Target, a Pseudomonadota NAD(P)-dependent oxidoreductase (possibly a single domain): MTLVPGGPPEALRRLQPIFDVLGKRTFITGDEPQTSTAVKIANNFVLGSVIEIIGESMSLVRKFGVEPALFQQVMTEGLFGAPAFHVYGQIIVEEAYDKVGASVHIGLKDANLALAAGEAVDVPLPSANVWRDRLLSAKAHGGADLDWAVMAREQARASGIE

Starting antibody Fv, each chain numbered sequentially: VH: EVQLVESGPALVKPTQTLTLTCSFSGFSLSASSMYFSWIRQPPGKALEWLALITVGPLNDYITYSSSLKTRLTISKDTSKSQVVLTMTNMDPVDTATYYCARLGFGVSSNDENRHLWGRGTLVTVSS VL: QPVLTQPPSASGTPGQRVTISCSGSSSDGGYYFYSWYQQVPGTAPKLLIYGYNKRPSGVPDRFSGSKSATSASLAISGLQSEDEADYYCAAWVPGSDFIIVFGGGTKLTVL

In silico complex, binder last:
């Protein structure tokens, strides 16, 4: 009996077709271990989910008459002082989506990669579906070359905010 | 008035651990947290960011240069108004001027008065 | 390890406009909130531009910053002899952690 019949090597083989289809270079031949590749996928999934949640929070407080810049200050001076909240929160406050760091194209690739990886090992990622749909909406409106933080503008539109 | 002052040894032998202290004064942390960084510059060469820590009444965040992460530790002592950098296993290539800086680029308010650099301290690593 | 590439040198004569570029790799994700620092030899760097194009109080408006898709630029119009210095760009870069990256620096000579 194999002590780990579905262990890391088997799980990574199941992931290989997903990476090949999504245009990811083969992770088996790179300098990074396969576990490092899974960590990158998960980290990018968290980051996209953070951007979506910031956008939702900004829309919420705007509907109560709070300026986004004030909420950005409260959030980042409170529990959420990490750089990701400072950077993406400020992009959303300034609506600086034309200052592209990572495009909607890259964001869609990351969301699809996370969802495909999750399906390969029966891990559902409902949060990834939320911001994937935001990015699809941005792309449909001609915003494919904007920064992926533009998902927050799509969220604001869904909330009746211009 | 508002100051950042670096202190530490001017000379360190290879393999020793460097400890640098940044003493800050003249500003209030009661309303907000601030980002303090260590940056170094070898003689005649480019600036290199090393580490960052938040200092203030609320949450802490720490991040390190990817290439030097295993050698660096940053900490703070708010009772002494100090930020401390420790760098292990010093080598002659680590000879540089080390700066303490309070940086606001990309992550803070539009308050430009929060951007502040110390004068730097030269650390020579030599037998 | 992310890299910001600057030309190693630039030059101009008094009154001219000089542009210094700062380029990041497009393959690794983005570079956010470019800033620019002036360093006169023997002194600590001084902030010139933050948030892509914003000037702190006391910086002349002949200094300006801009961002294209994959790079940032510092423009100095009306070049003056005191502008002779080293210029560094910096940006936030996502990865396993967010880090700060400095460019390699550009030595500006005023002829």

The site combines helical residues, including target Pro83, His86, Val87, Tyr88, Ile91 and Glu94, with loops carrying Gly78, Gly81, Lys99 to Ser103, and Asp147. Structures and outcomes all come from prediction, with nothing measured in the laboratory. Each variant is built on and compared with the incumbent, the best design so far.

## Variant 1

Light Y31K replaces a tyrosine grazing target Gly101, and light P94L a proline without steady contact. The pair is predicted to boost binding and becomes the incumbent.

Light Lys31 packs against target Ala102 and Trp148 and forms a salt bridge with Asp110, while light Leu94 meets target Leu47 and Tyr88. Charge pairing and hydrophobic burial plausibly outweigh the hydrogen bonds to target Gly81 and Ala102 lost as the pose shifts.

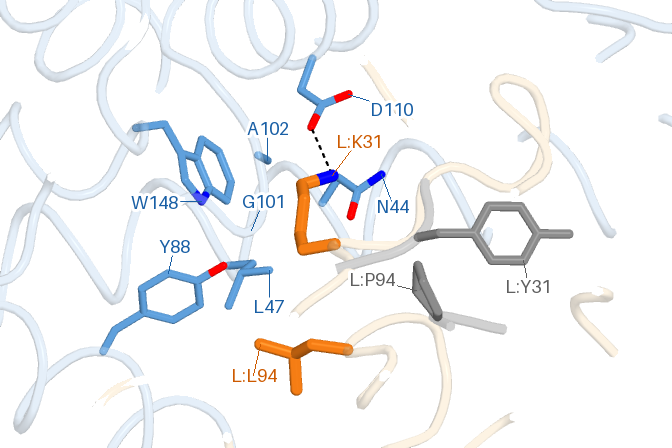
Light Y31K and P94L near target Leu47, Tyr88, Asp110 and Trp148, overlaid in the new pose, with old side chains gray, new ones orange and the target blue. Dashes in these pictures mark polar contacts in a single prediction; the text counts only contacts that most of the models share.

## Variant 2

Heavy N110P changes a residue with no stable contact, and light G29D one that brushes target Asn44. The variant comes out far behind in the prediction. No reliable pose emerges, leaving the cause open, though both substitutions restrict backbone freedom.

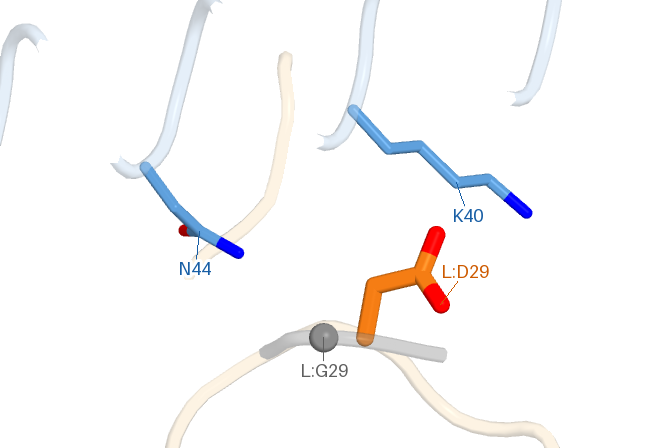
Light G29D on the incumbent's pose, with target Lys40 and Asn44.

## Variant 3

Light S96N alters a serine skimming target Asn43, and light F98R removes a ring resting on target Pro83 and Val87. Predicted binding diminishes sharply, and the complex is poorly defined. Placing a charge against that nonpolar patch is a likely cost.

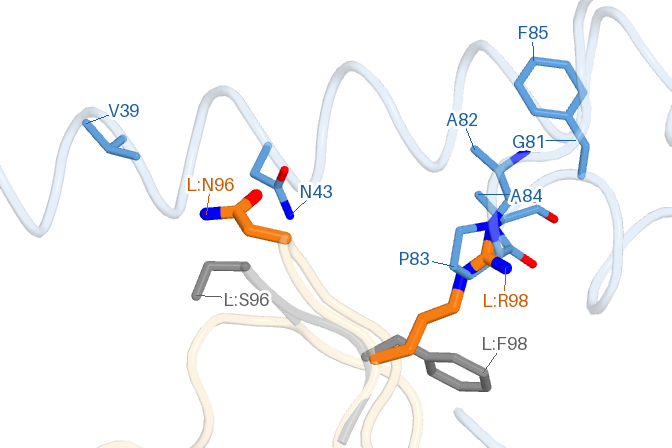
Light F98R and S96N on the incumbent's pose, with target Asn43, Pro83 and Ala84.

## Variant 4

Heavy P57A removes a proline lying against target Glu77. Light Y32F strips the hydroxyl from a residue whose backbone hydrogen-bonds to target Gly101. This variant comes out behind in the prediction.

Heavy Ala57 loses the contact, while light Phe32 packs on target Val87, Ile91 and Gly101. In the shifted pose, the heavy chain gains hydrogen bonds to target Glu94 but loses packing on Gly81 and Val87. The missing hydroxyl may matter, since it can bond to target Tyr88 and Asp147, as in the starting design.

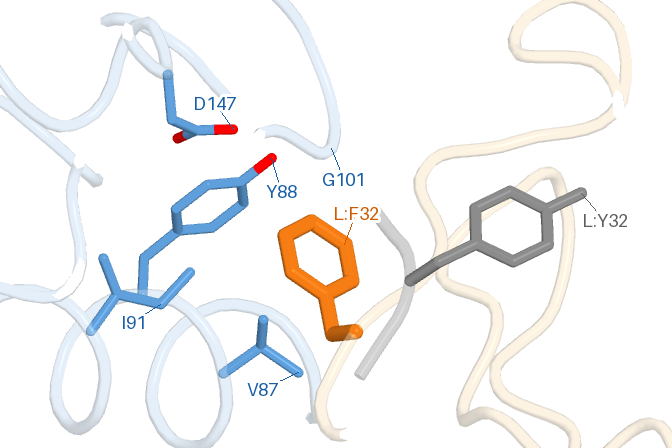
Light Y32F overlaid in the new pose, with target Val87, Tyr88, Ile91 and Asp147.

## Variant 5

Heavy N59H replaces an asparagine that hydrogen-bonds to the target Gly78 backbone and packs on Gly81. Heavy G106E changes a glycine just reaching target Lys99. The pair is predicted to diminish binding greatly and yields no dependable pose. Either a disrupted hydrogen bond or a less flexible CDR-H3 could be responsible.

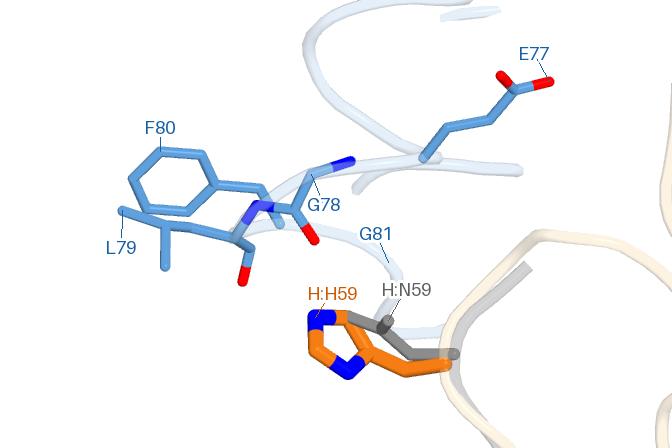
Heavy N59H on the incumbent's pose, beside target Glu77 to Gly81.

## Variant 6

Heavy N59Y changes the same asparagine, and heavy S109Y replaces a serine hydrogen-bonded to target Glu94. The prediction puts this variant far behind.

Heavy Tyr109 hydrogen-bonds to target Glu94 and Asp98 and packs on Glu94, Ala96 and Lys99, but heavy Tyr59 only grazes target Leu79 to Ala82. The lost bond to target Gly78 may outweigh the added contacts.

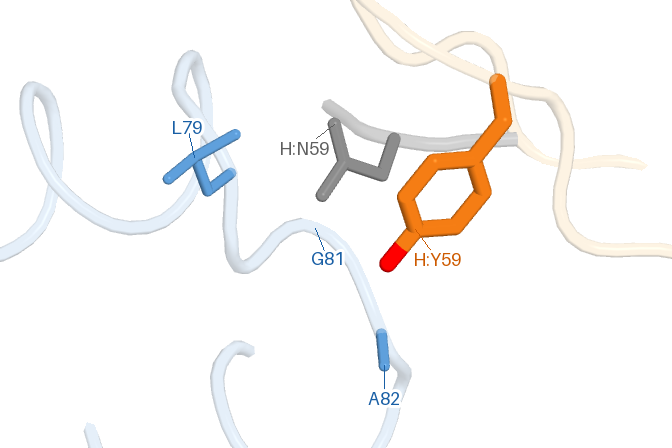
Heavy N59Y overlaid in the new pose, with target Leu79, Gly81 and Ala82.

## Variant 7

Heavy S33L and light S96R enlarge serines that lightly touch target His86 and Asn43, respectively. Modelled binding diminishes steeply, with no trustworthy pose. Crowding is possible, as is repulsion between light Arg96 and target Lys40.

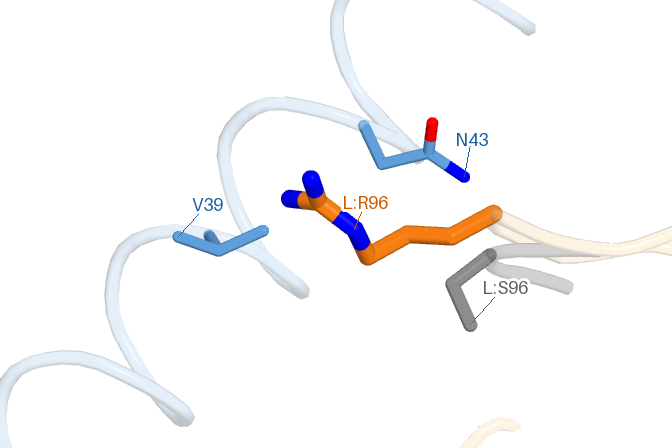
Light S96R on the incumbent's pose, with target Val39 and Asn43.

## Variant 8

Heavy Y61I removes a ring lying on target Pro83, and light Y32M replaces the tyrosine whose backbone bonds to target Gly101. The result falls far behind in the prediction, without a settled pose. Aliphatic side chains may reproduce the flat packing of these rings poorly.

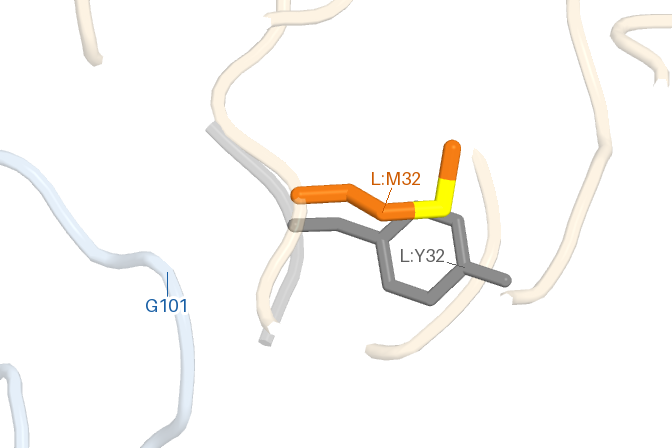
Light Y32M with target Gly101.

## Variant 9

Heavy S33H changes the serine near target His86, while light L94F replaces the leucine against target Leu47 and Tyr88. A large drop in binding is predicted, and the binder cannot be placed reliably. Either ring may be too bulky for its position.

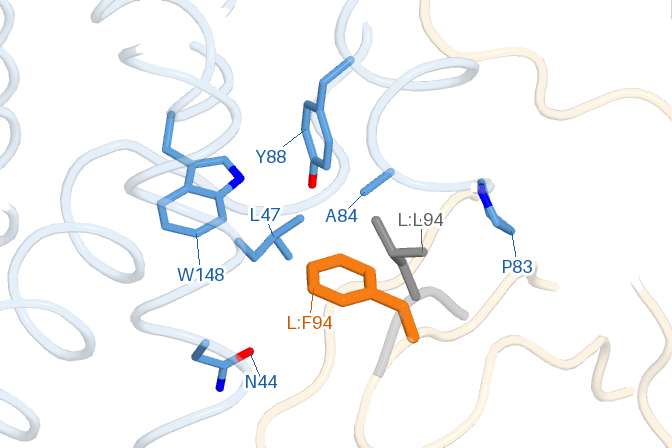
Light L94F on the incumbent's pose, with target Leu47, Tyr88 and Trp148.

## Variant 10

Heavy N59S shortens the residue bonded to target Gly78, and heavy G106D puts an acid in place of the glycine near target Lys99. This pair also comes out far behind in the prediction, with an uncertain pose. Histidine, tyrosine and serine have each accompanied losses at heavy 59, suggesting that asparagine's geometry matters, although none is tested alone.

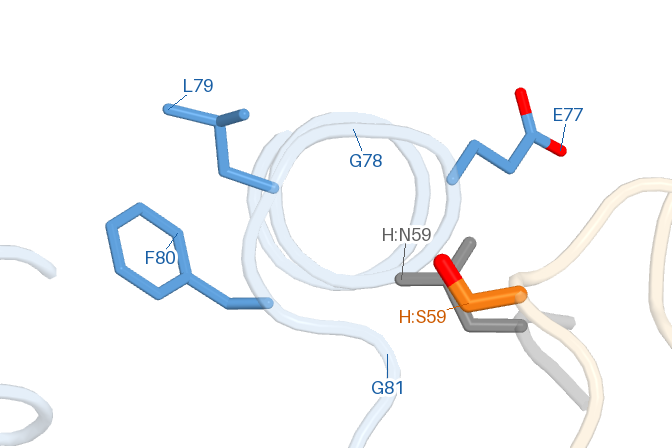
Heavy N59S beside target Glu77 to Gly81.

## Variant 11

Heavy Y35W enlarges a ring that now only skims target Pro83 and His86. Light S96L replaces the serine brushing target Asn43. The variant comes out ahead in the prediction, and both substitutions carry forward.

The pose shifts, with heavy Trp35 packing on target Pro83 and His86 and light Leu96 on target Asn43. Added nonpolar surface probably fills loose spots, which the polar asparagine and arginine tried at light 96 may do less well.

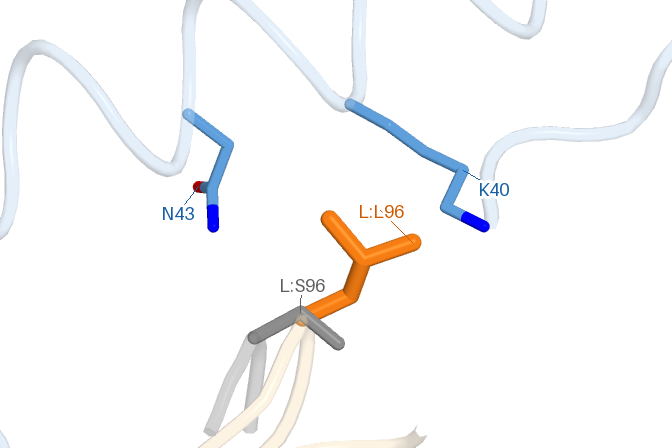
Light S96L overlaid in the new pose, with target Lys40 and Asn43.

## Variant 12

Heavy G56S and N110P change residues that have no lasting hold on the target. Predicted binding is essentially unchanged, so the incumbent stays. Neither new residue makes steady contact, and proline at heavy 110 appears tolerable here.

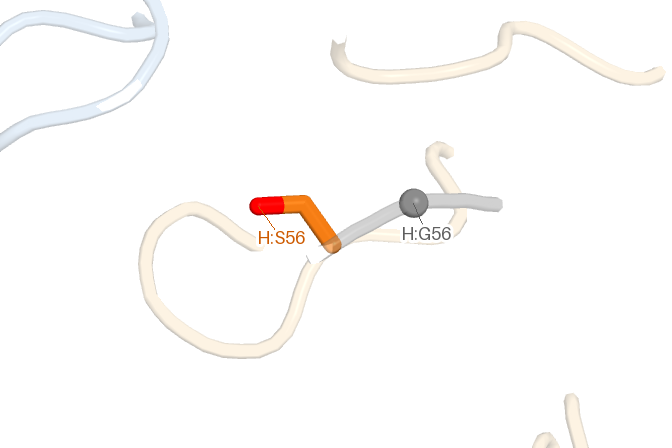
Heavy G56S, with no target residue close enough to draw.

## Variant 13

Heavy D111Y changes a residue without steady contact, and light Y52N removes a ring packed on target Lys99. The pair is predicted to diminish binding substantially.

Heavy Tyr111 stays unengaged and light Asn52 scarcely reaches the lysine, though light Gly95 gains a backbone hydrogen bond to target Asn43. Lost aromatic packing along the lysine side chain is the likelier cause.

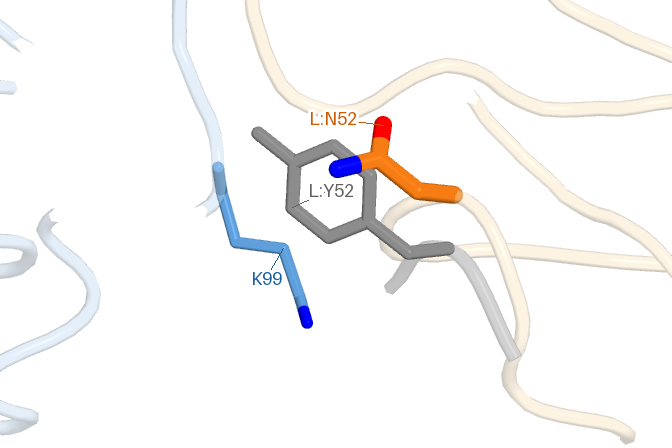
Light Y52N with target Lys99.

## Variant 14

Heavy D111Y is now paired with light G29D, and neither original residue has a steady contact in the incumbent. The combination is predicted to boost binding and becomes the incumbent.

Light Asp29 forms a backbone-to-backbone hydrogen bond with target Gly101, and light Asp28 now packs on and hydrogen-bonds to target Ser103. Heavy Tyr111 remains unengaged, so a better-seated CDR-L1 is the plausible explanation. The loss with G29D in variant 2 suggests that its effect depends on the surrounding sequence.

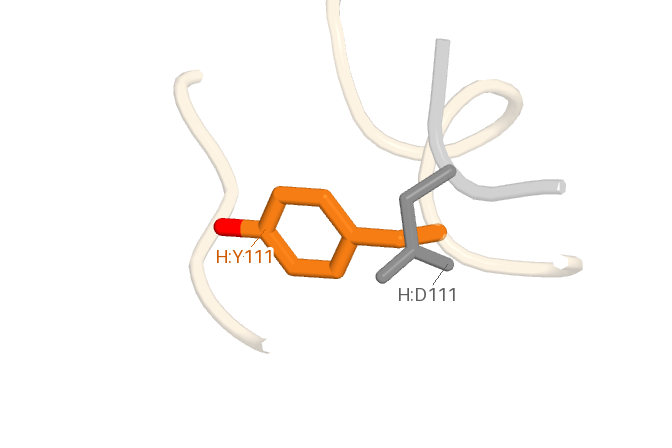
Heavy D111Y, with no target residue within drawing range.

## Variant 15

Heavy V107T adds a hydroxyl where valine packs on target Glu94 and Ala96, and heavy N110P again changes an unengaged residue. Predicted binding diminishes.

Heavy Thr107 keeps its packing on target Glu94 and adds hydrogen bonds to it, but loses Ala96, while heavy Pro110 makes no steady contact. Given the neutral variant 12, this trade of nonpolar for polar contact is the likelier cost.

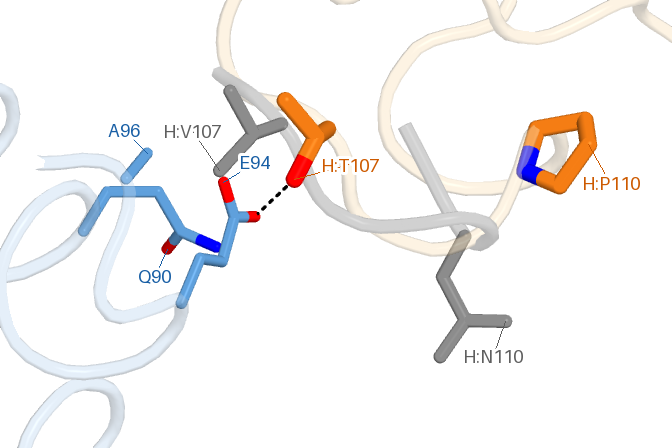
Heavy V107T and N110P with target Gln90, Glu94 and Ala96.

## Variant 16

Heavy N110P accompanies light N53D, both at positions lacking stable contact. The variant comes out behind in the prediction.

Light Asp53 forms a salt bridge with target Lys99, and heavy Pro110 stays unengaged. The pose shifts, adding some contacts but breaking the hydrogen bonds from light Asp28 to target Ser103 and the packing of heavy Phe105 on target His86. These losses probably outweigh the new ion pair.

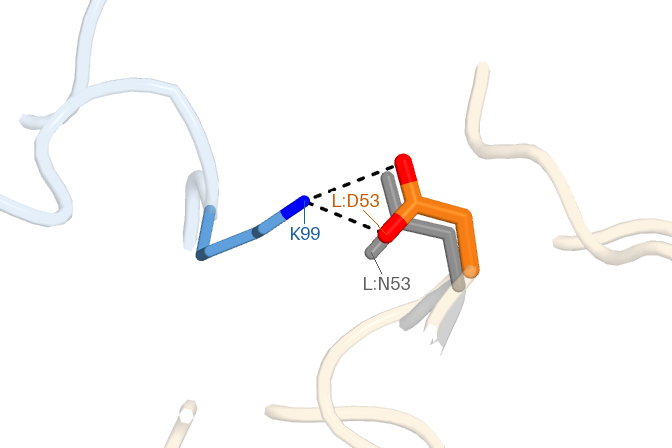
Light N53D overlaid in the new pose, with target Lys99.

## Final design and preferences of the site

The best design is variant 14, carrying heavy Y35W and D111Y and light G29D, Y31K, P94L and S96L. It comes out far ahead of the start in the prediction, with a confidently modelled interface.

Final sequence: VH: EVQLVESGPALVKPTQTLTLTCSFSGFSLSASSMWFSWIRQPPGKALEWLALITVGPLNDYITYSSSLKTRLTISKDTSKSQVVLTMTNMDPVDTATYYCARLGFGVSSNYENRHLWGRGTLVTVSS VL: QPVLTQPPSASGTPGQRVTISCSGSSSDDGKYFYSWYQQVPGTAPKLLIYGYNKRPSGVPDRFSGSKSATSASLAISGLQSEDEADYYCAAWVLGLDFIIVFGGGTKLTVL

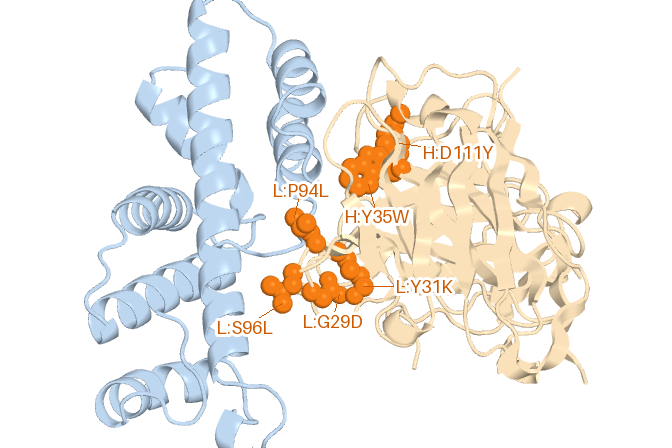
The final complex, with the target pale blue, the binder pale orange and the substituted side chains as orange spheres.

Because substitutions come in pairs, individual preferences are inferences. The predictions favor aromatic cover over the central helix: heavy Trp35, Tyr61 and Phe105 around target Pro83 and His86, and light Tyr32, Phe33 and Phe98 around target Val87. Light Tyr32 also hydrogen-bonds to target Tyr88 and Asp147. Aliphatic side chains suit the flanks, with light Leu94 on target Leu47 and Tyr88, light Leu96 on target Lys40 and Asn43, and heavy Val107 on target Glu94 and Ala96.

The target loop from Lys99 to Ser103 favors a ring at light 52 and hydrogen bonds from light Asp28, Asp29, Gly30 and Lys67. Heavy Asn59 and light Lys31 are reasonable to retain, although neither is among the final steady contacts.

The predictions argue against removing interface rings, enlarging heavy Ser33 or light Leu94, placing an acid at heavy 106, and gaining a hydrogen bond or salt bridge at the expense of established contacts.